Student: The target is the YchJ-like middle NTF2-like domain-containing protein from a Gammaproteobacteria bacterium.

Target sequence: MVRQNEWQCPCESGLVYLACCGPLLSRTTHAETAEALMRSRYTAYVRNDLDYLQSTWHPEYRPEKLPDIDNQKWLGLKIRRVEGGDKGSLEGIVEFVARFKSGSMRSRLHEISRFVWESDRWYYTTGEFVE

Starting nanobody, numbered sequentially: QVQLVETGGGLVQPGGSLRLSCTASGFNFFFFRTTWYRQAPGKQRELVAVIRPLFGGTNYTDSVRGRFTISRDNTKNMVYLQMNSLKPEDTAVYYCNVKNSDSWGQGTQVTVSS

All structures and outcomes here come from computation, not from experiment.

After p.Ser101Leu in CDR3, how well does this binder bind?

Tutor: Probably better than before. The starting design has no reliable predicted pose, whereas this variant does, with the new leucine just grazing the target's Met105. A greasy side chain suits methionine, though so light a touch hardly explains the gain. This variant becomes the reference.

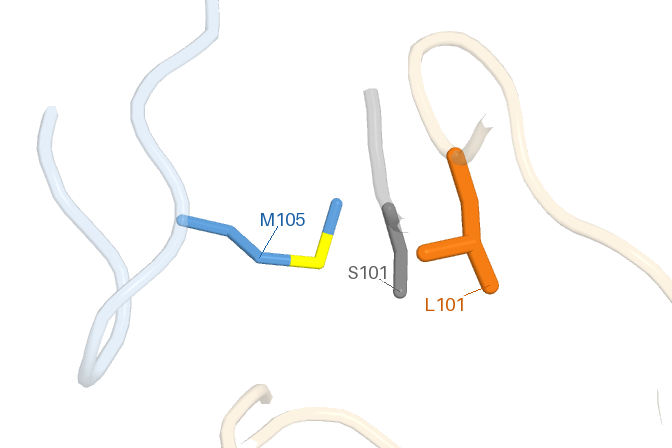
The p.Ser101Leu site beside target Met105, with the old side chain in gray, the new one in orange and target residues in blue. Here and below, any dashes link polar atoms that lie close in one sampled model; the text follows the consensus of the predictions, so the two can differ.

Student: Is binding preserved with p.Pro53Ile in CDR2?

Tutor: No, it is predicted to be reduced. Pro53 rests against the target's Leu109 and Phe129, but with isoleucine the binder cannot be placed confidently. Both residues are hydrophobic, so proline's compact ring or its restraint on the loop may be what matters. Proline stays.

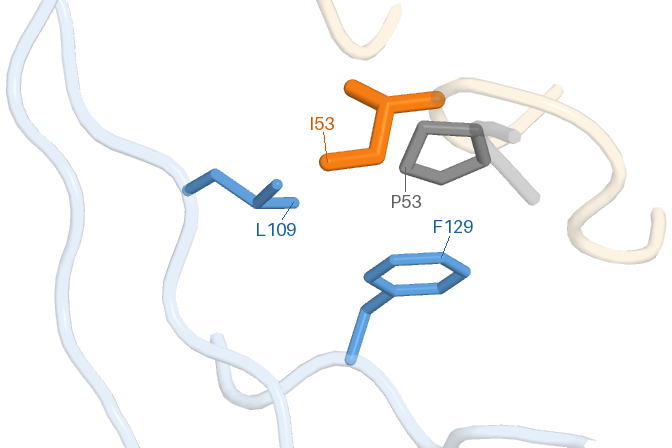
The p.Pro53Ile site with target Leu109 and Phe129.

Student: Is p.Arg52Gln, also in CDR2, a favourable change?

Tutor: Yes, the prediction is favourable. Arginine and glutamine both lie against the target's Phe129, while the binder's Lys99 stops packing against target Glu131. The contacts offer no clear reason for the gain, but a shorter, neutral side chain may sit more comfortably by that ring. Gln52 joins the reference.

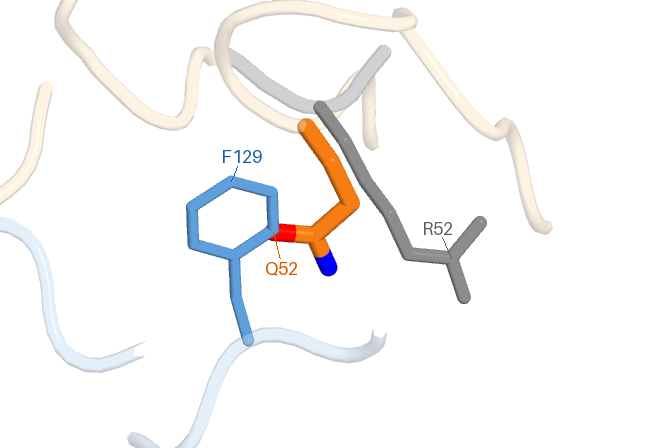
The p.Arg52Gln site with target Phe129.

Student: Tell me plainly whether p.Phe30Tyr with p.Arg33Ser, both in CDR1, helps or harms.

Tutor: The pair harms predicted binding. Phe30 touches the target's Tyr45, Trp57, Leu66 and Pro67, and tyrosine keeps only Pro67. Ser33 barely reaches target Glu131, where arginine makes a salt bridge. Other contacts shift too, with lost hydrogen bonds to the target backbone at Lys65 and Asp68 and new contacts to its Ser102. Either mutation could be responsible, and neither is kept.

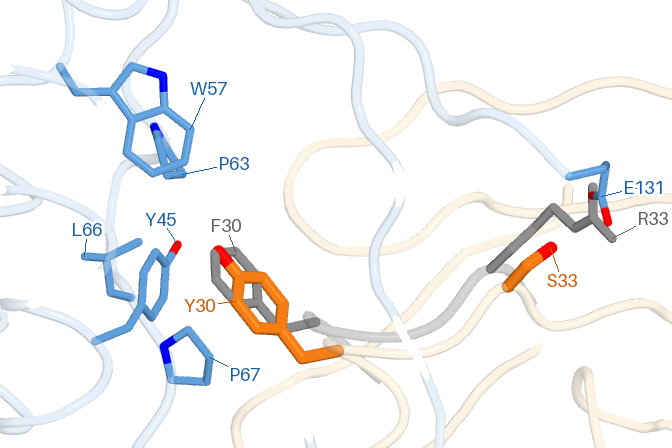
The p.Phe30Tyr and p.Arg33Ser sites with target Tyr45, Trp57, Pro63, Leu66, Pro67 and Glu131.

Student: How well does the binder do after p.Asn28Arg in CDR1?

Tutor: Probably about as well as before. Asn28 hydrogen-bonds to the target's Asn71 and to the backbone of its Asp68. Arginine, also a donor, keeps only the Asp68 bond. The salt bridge from binder Arg33 to target Glu131 disappears as well, so it may not be indispensable. The reference keeps Asn28.

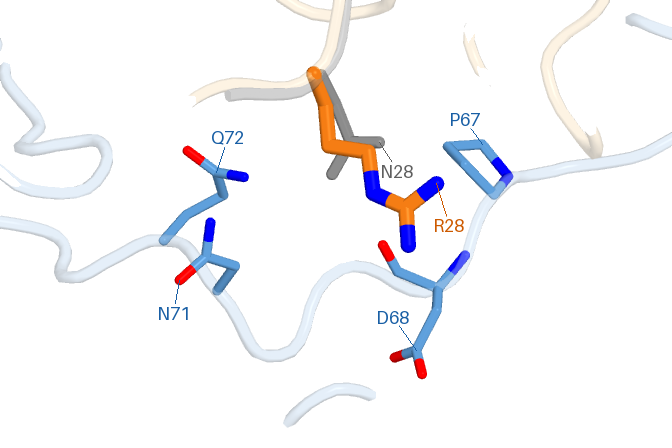
The p.Asn28Arg site with target Pro67, Asp68, Asn71 and Gln72.

Student: Does binding hold up with p.Arg33Phe and p.Leu101Tyr together?

Tutor: No, it is expected to drop. Phe33 trades the salt bridge to target Glu131 for packing against Phe129. Tyr101 finds no lasting partner, whereas leucine by now sits against target Met105. The binder's Asn28 and Asn100 also lose their hydrogen bonds to target Asp68 and Ser107. The new aromatic contact apparently cannot cover these losses, and the reference stands.

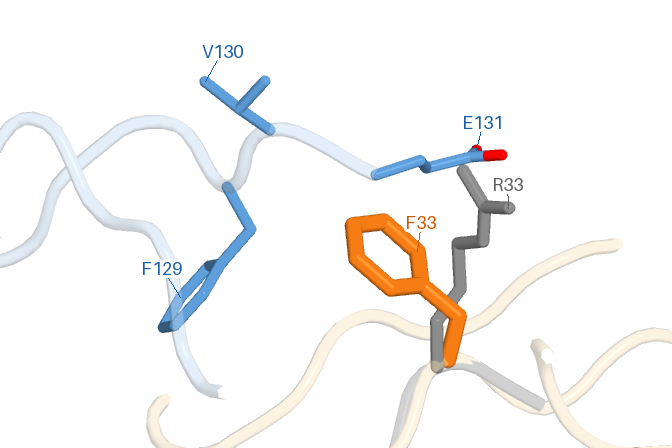
The p.Arg33Phe site with target Phe129, Val130 and Glu131.

Student: Would p.Pro53Thr with p.Leu54Val in CDR2 be favourable?

Tutor: No, the prediction is strongly unfavourable. Pro53 covers the target's Leu109 and Phe129, and Leu54 also leans on Phe129. The variant has no dependable pose. Two beta-branched residues in succession might reshape the loop and uncover that hydrophobic patch, though their effects cannot be separated. Both are discarded.

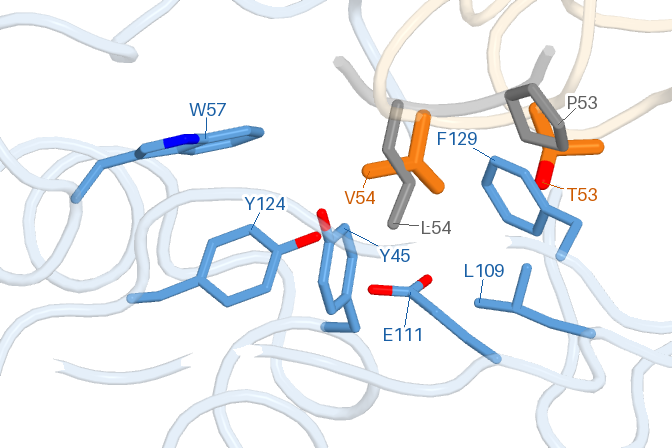
The p.Pro53Thr and p.Leu54Val sites with target Tyr45, Trp57, Leu109, Glu111, Tyr124 and Phe129.

Student: Do p.Gln52Lys and p.Leu101Val together help or harm?

Tutor: They harm binding in the prediction. Lys52 still meets target Phe129 and Val101 still meets Met105, while binder Asn28 exchanges its bond to target Asp68 for a backbone bond to Ser102. Restoring positive charge at 52 could cost something, in keeping with the arginine result, but so could shortening the side chain at 101. Gln52 and Leu101 remain.

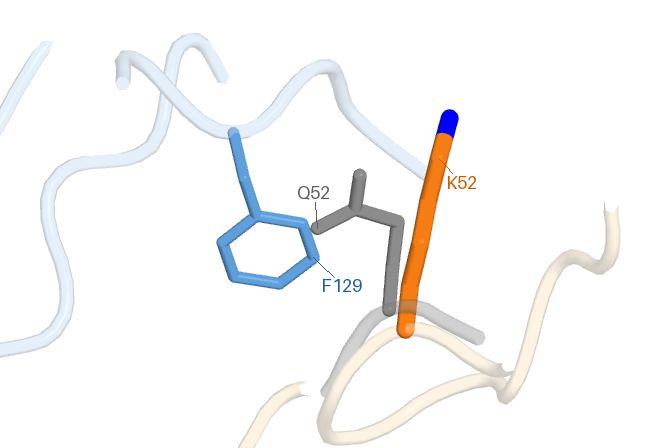
The p.Gln52Lys site with target Phe129.

Student: After p.Phe55Ala in CDR2 and p.Lys99Arg in CDR3, how well does it bind?

Tutor: Probably better than before. Phe55 packs against the target's Tyr61 and Thr126, while alanine only brushes those two, Trp57 and Pro63. Lys99 skims target Val130 and Glu131, whereas arginine packs against Glu131 and forms a salt bridge with it. Guanidinium pairs well with carboxylate, but removing the bulky ring could contribute too. Both mutations enter the reference.

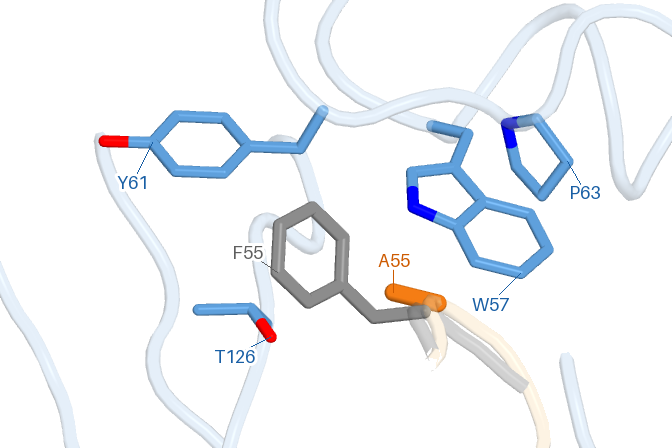
The p.Phe55Ala site with target Trp57, Tyr61, Pro63 and Thr126.

Student: Is binding preserved with p.Asn28Phe and p.Phe31His in CDR1?

Tutor: No, it is predicted to fall sharply. Asn28 touches target Pro67 and bonds to the Asp68 backbone, and Phe31 nestles among the target's Tyr45, Ile69, Gln72, Trp74 and Phe100. With both replaced, no convincing pose remains. Phenylalanine's side chain cannot make asparagine's hydrogen bond, and histidine is rather polar for that largely hydrophobic pocket, so either may be at fault. Neither is kept.

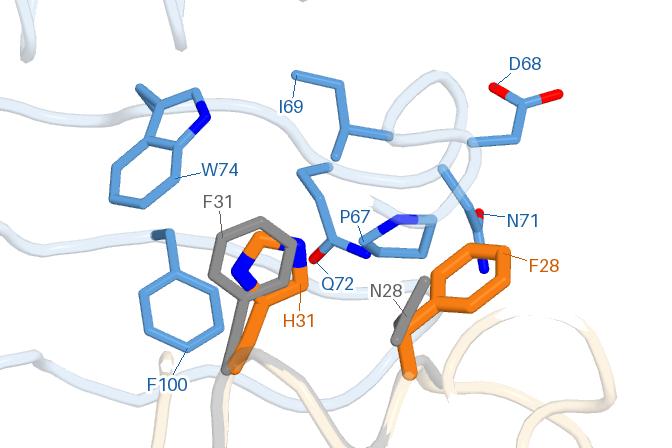
The p.Asn28Phe and p.Phe31His variant laid onto the reference pose, with target Pro67, Asp68, Ile69, Asn71, Gln72, Trp74 and Phe100.

Student: Is p.Asn28Asp with p.Arg99Tyr a favourable combination?

Tutor: No, it is computed to be unfavourable. Asp28 leaves the target's Pro67 and Asp68, bonding instead to Gln72 and, through its backbone, Ser102. Tyr99 still touches target Glu131 but cannot form a salt bridge. Binder Leu54 and Asn100 also lose hold of target Trp57 and Ser107. Adding negative charge and removing positive charge plausibly both fit poorly near acidic residues. The reference is unchanged.

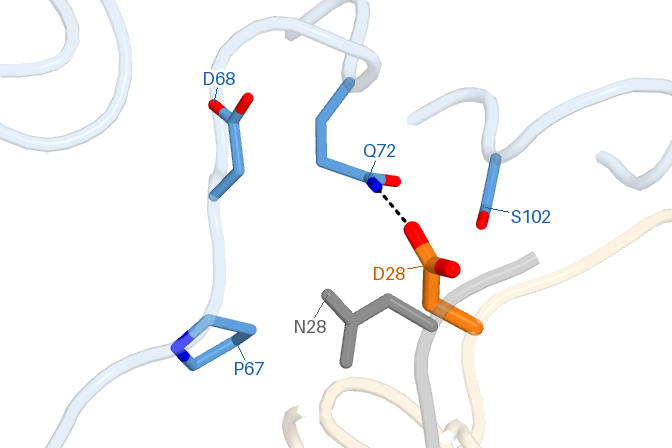
The p.Asn28Asp site with target Pro67, Asp68, Gln72 and Ser102.

Student: On the current reference, does p.Pro53Ile help or harm?

Tutor: It harms predicted binding here too. This time the pose survives, and isoleucine touches target Leu109 and Phe129 just as proline does. Binder Asn28 gains a backbone bond to target Ser102, but Arg99 loses its salt bridge to Glu131. Touching the same partners seems insufficient, which again points to proline's shape or rigidity. Proline is retained.

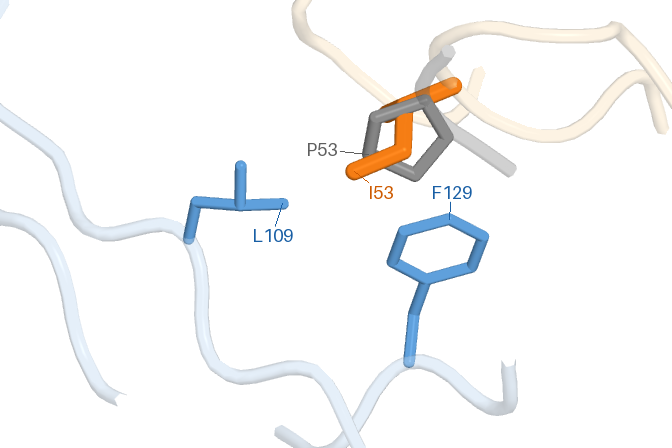
The p.Pro53Ile site with target Leu109 and Phe129.

Student: How well does it bind after p.Phe29Leu in CDR1 and p.Asp102Glu in CDR3?

Tutor: Probably better than before. Neither position makes steady contact with the target, before or after. Elsewhere, the binder's Phe27 and the backbone of Asn28 engage target Ser102, and framework Thr75 meets target Lys65, while Arg99 stops packing against Glu131. The effect is presumably indirect, perhaps through how the loops settle. Both mutations are carried forward.

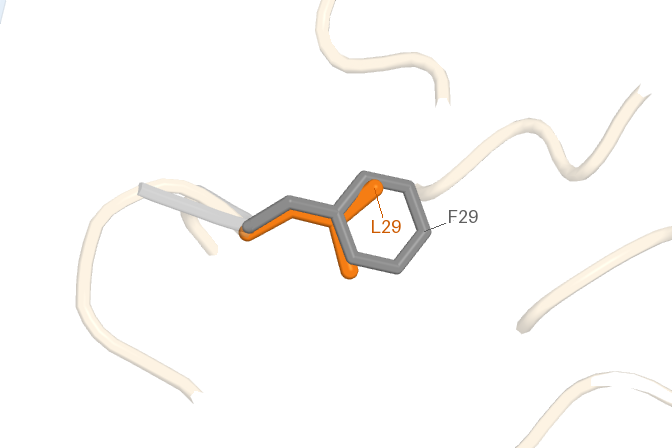
The p.Phe29Leu site, with no target residue close enough to be drawn.

Student: Is binding preserved in the p.Phe32Trp variant, in CDR1?

Tutor: No, the prediction shows it reduced. Phe32 fits against the target's Phe100, Ser102, Met105 and Ser107, and tryptophan keeps all but Ser102. The binder's Phe27 and Asn28 also lose Ser102, its Asn100 loses Ser107, and its Arg99 comes near the like-charged target Arg108. The larger ring may push its neighbours out of place. Phe32 stays.

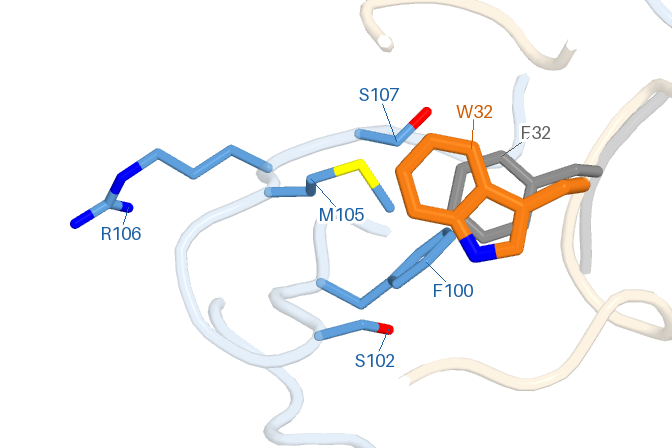
The p.Phe32Trp site with target Phe100, Ser102, Met105, Arg106 and Ser107.

Student: Is p.Phe30His a favourable change?

Tutor: No, it is predicted to be very unfavourable. Phe30 packs against target Leu66 and Pro67, and histidine holds only Pro67, as tyrosine does in the earlier round. Both replacements bring polar atoms, suggesting that this spot prefers a purely hydrocarbon ring. Phe30 is kept.

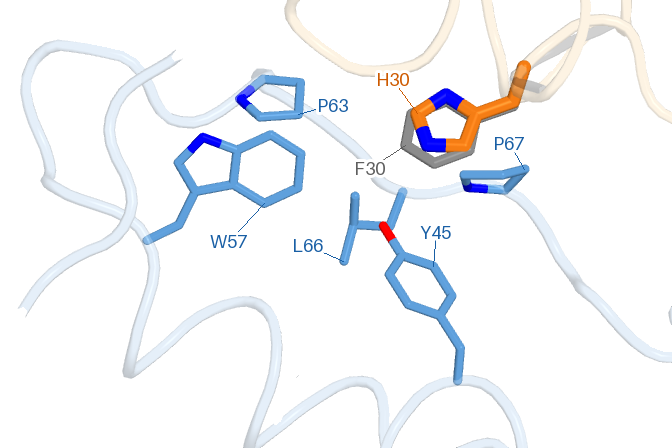
The p.Phe30His site with target Tyr45, Trp57, Pro63, Leu66 and Pro67.

Student: Which design is best overall, and what does this target want?

Tutor: The best carries p.Phe29Leu, p.Arg52Gln, p.Phe55Ala, p.Lys99Arg, p.Ser101Leu and p.Asp102Glu. It has a confident modelled interface and is predicted to bind far better than the start.

Its sequence is: QVQLVETGGGLVQPGGSLRLSCTASGFNLFFFRTTWYRQAPGKQRELVAVIQPLAGGTNYTDSVRGRFTISRDNTKNMVYLQMNSLKPEDTAVYYCNVRNLESWGQGTQVTVSS

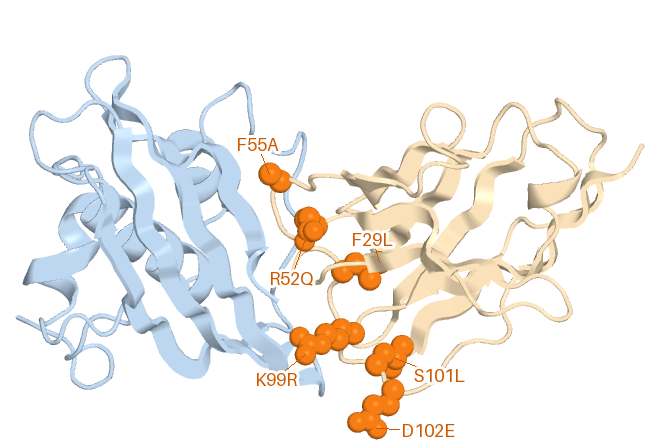
The whole final complex, with the target in pale blue, the binder in pale orange and side chains that differ from the start as orange spheres.

Tutor: The predictions favour three CDR1 phenylalanines: Phe30 on the target's Leu66 and Pro67, Phe31 in the pocket around its Tyr45 and Trp74, and Phe32 by its Phe100 and Met105. In CDR2, they favour neutral Gln52, rigid Pro53 and hydrophobic Leu54 over target Phe129, with the latter two also covering Leu109. Position 55 needs no large ring, at least alongside Arg99, and leucine suits 101.

Polar contacts border this core. Binder Asn28 donates a hydrogen bond to the target's Asp68 backbone, a role arginine can also fill, Asn100 bonds to target Ser107, and Arg33 pairs with target Glu131.

The predictions argue most directly against histidine at 30, tryptophan at 32 and isoleucine at 53. Paired mutations also counsel caution about a more polar ring at 31, an acidic or aromatic residue at 28, and removing the positive charge at 33 or 99.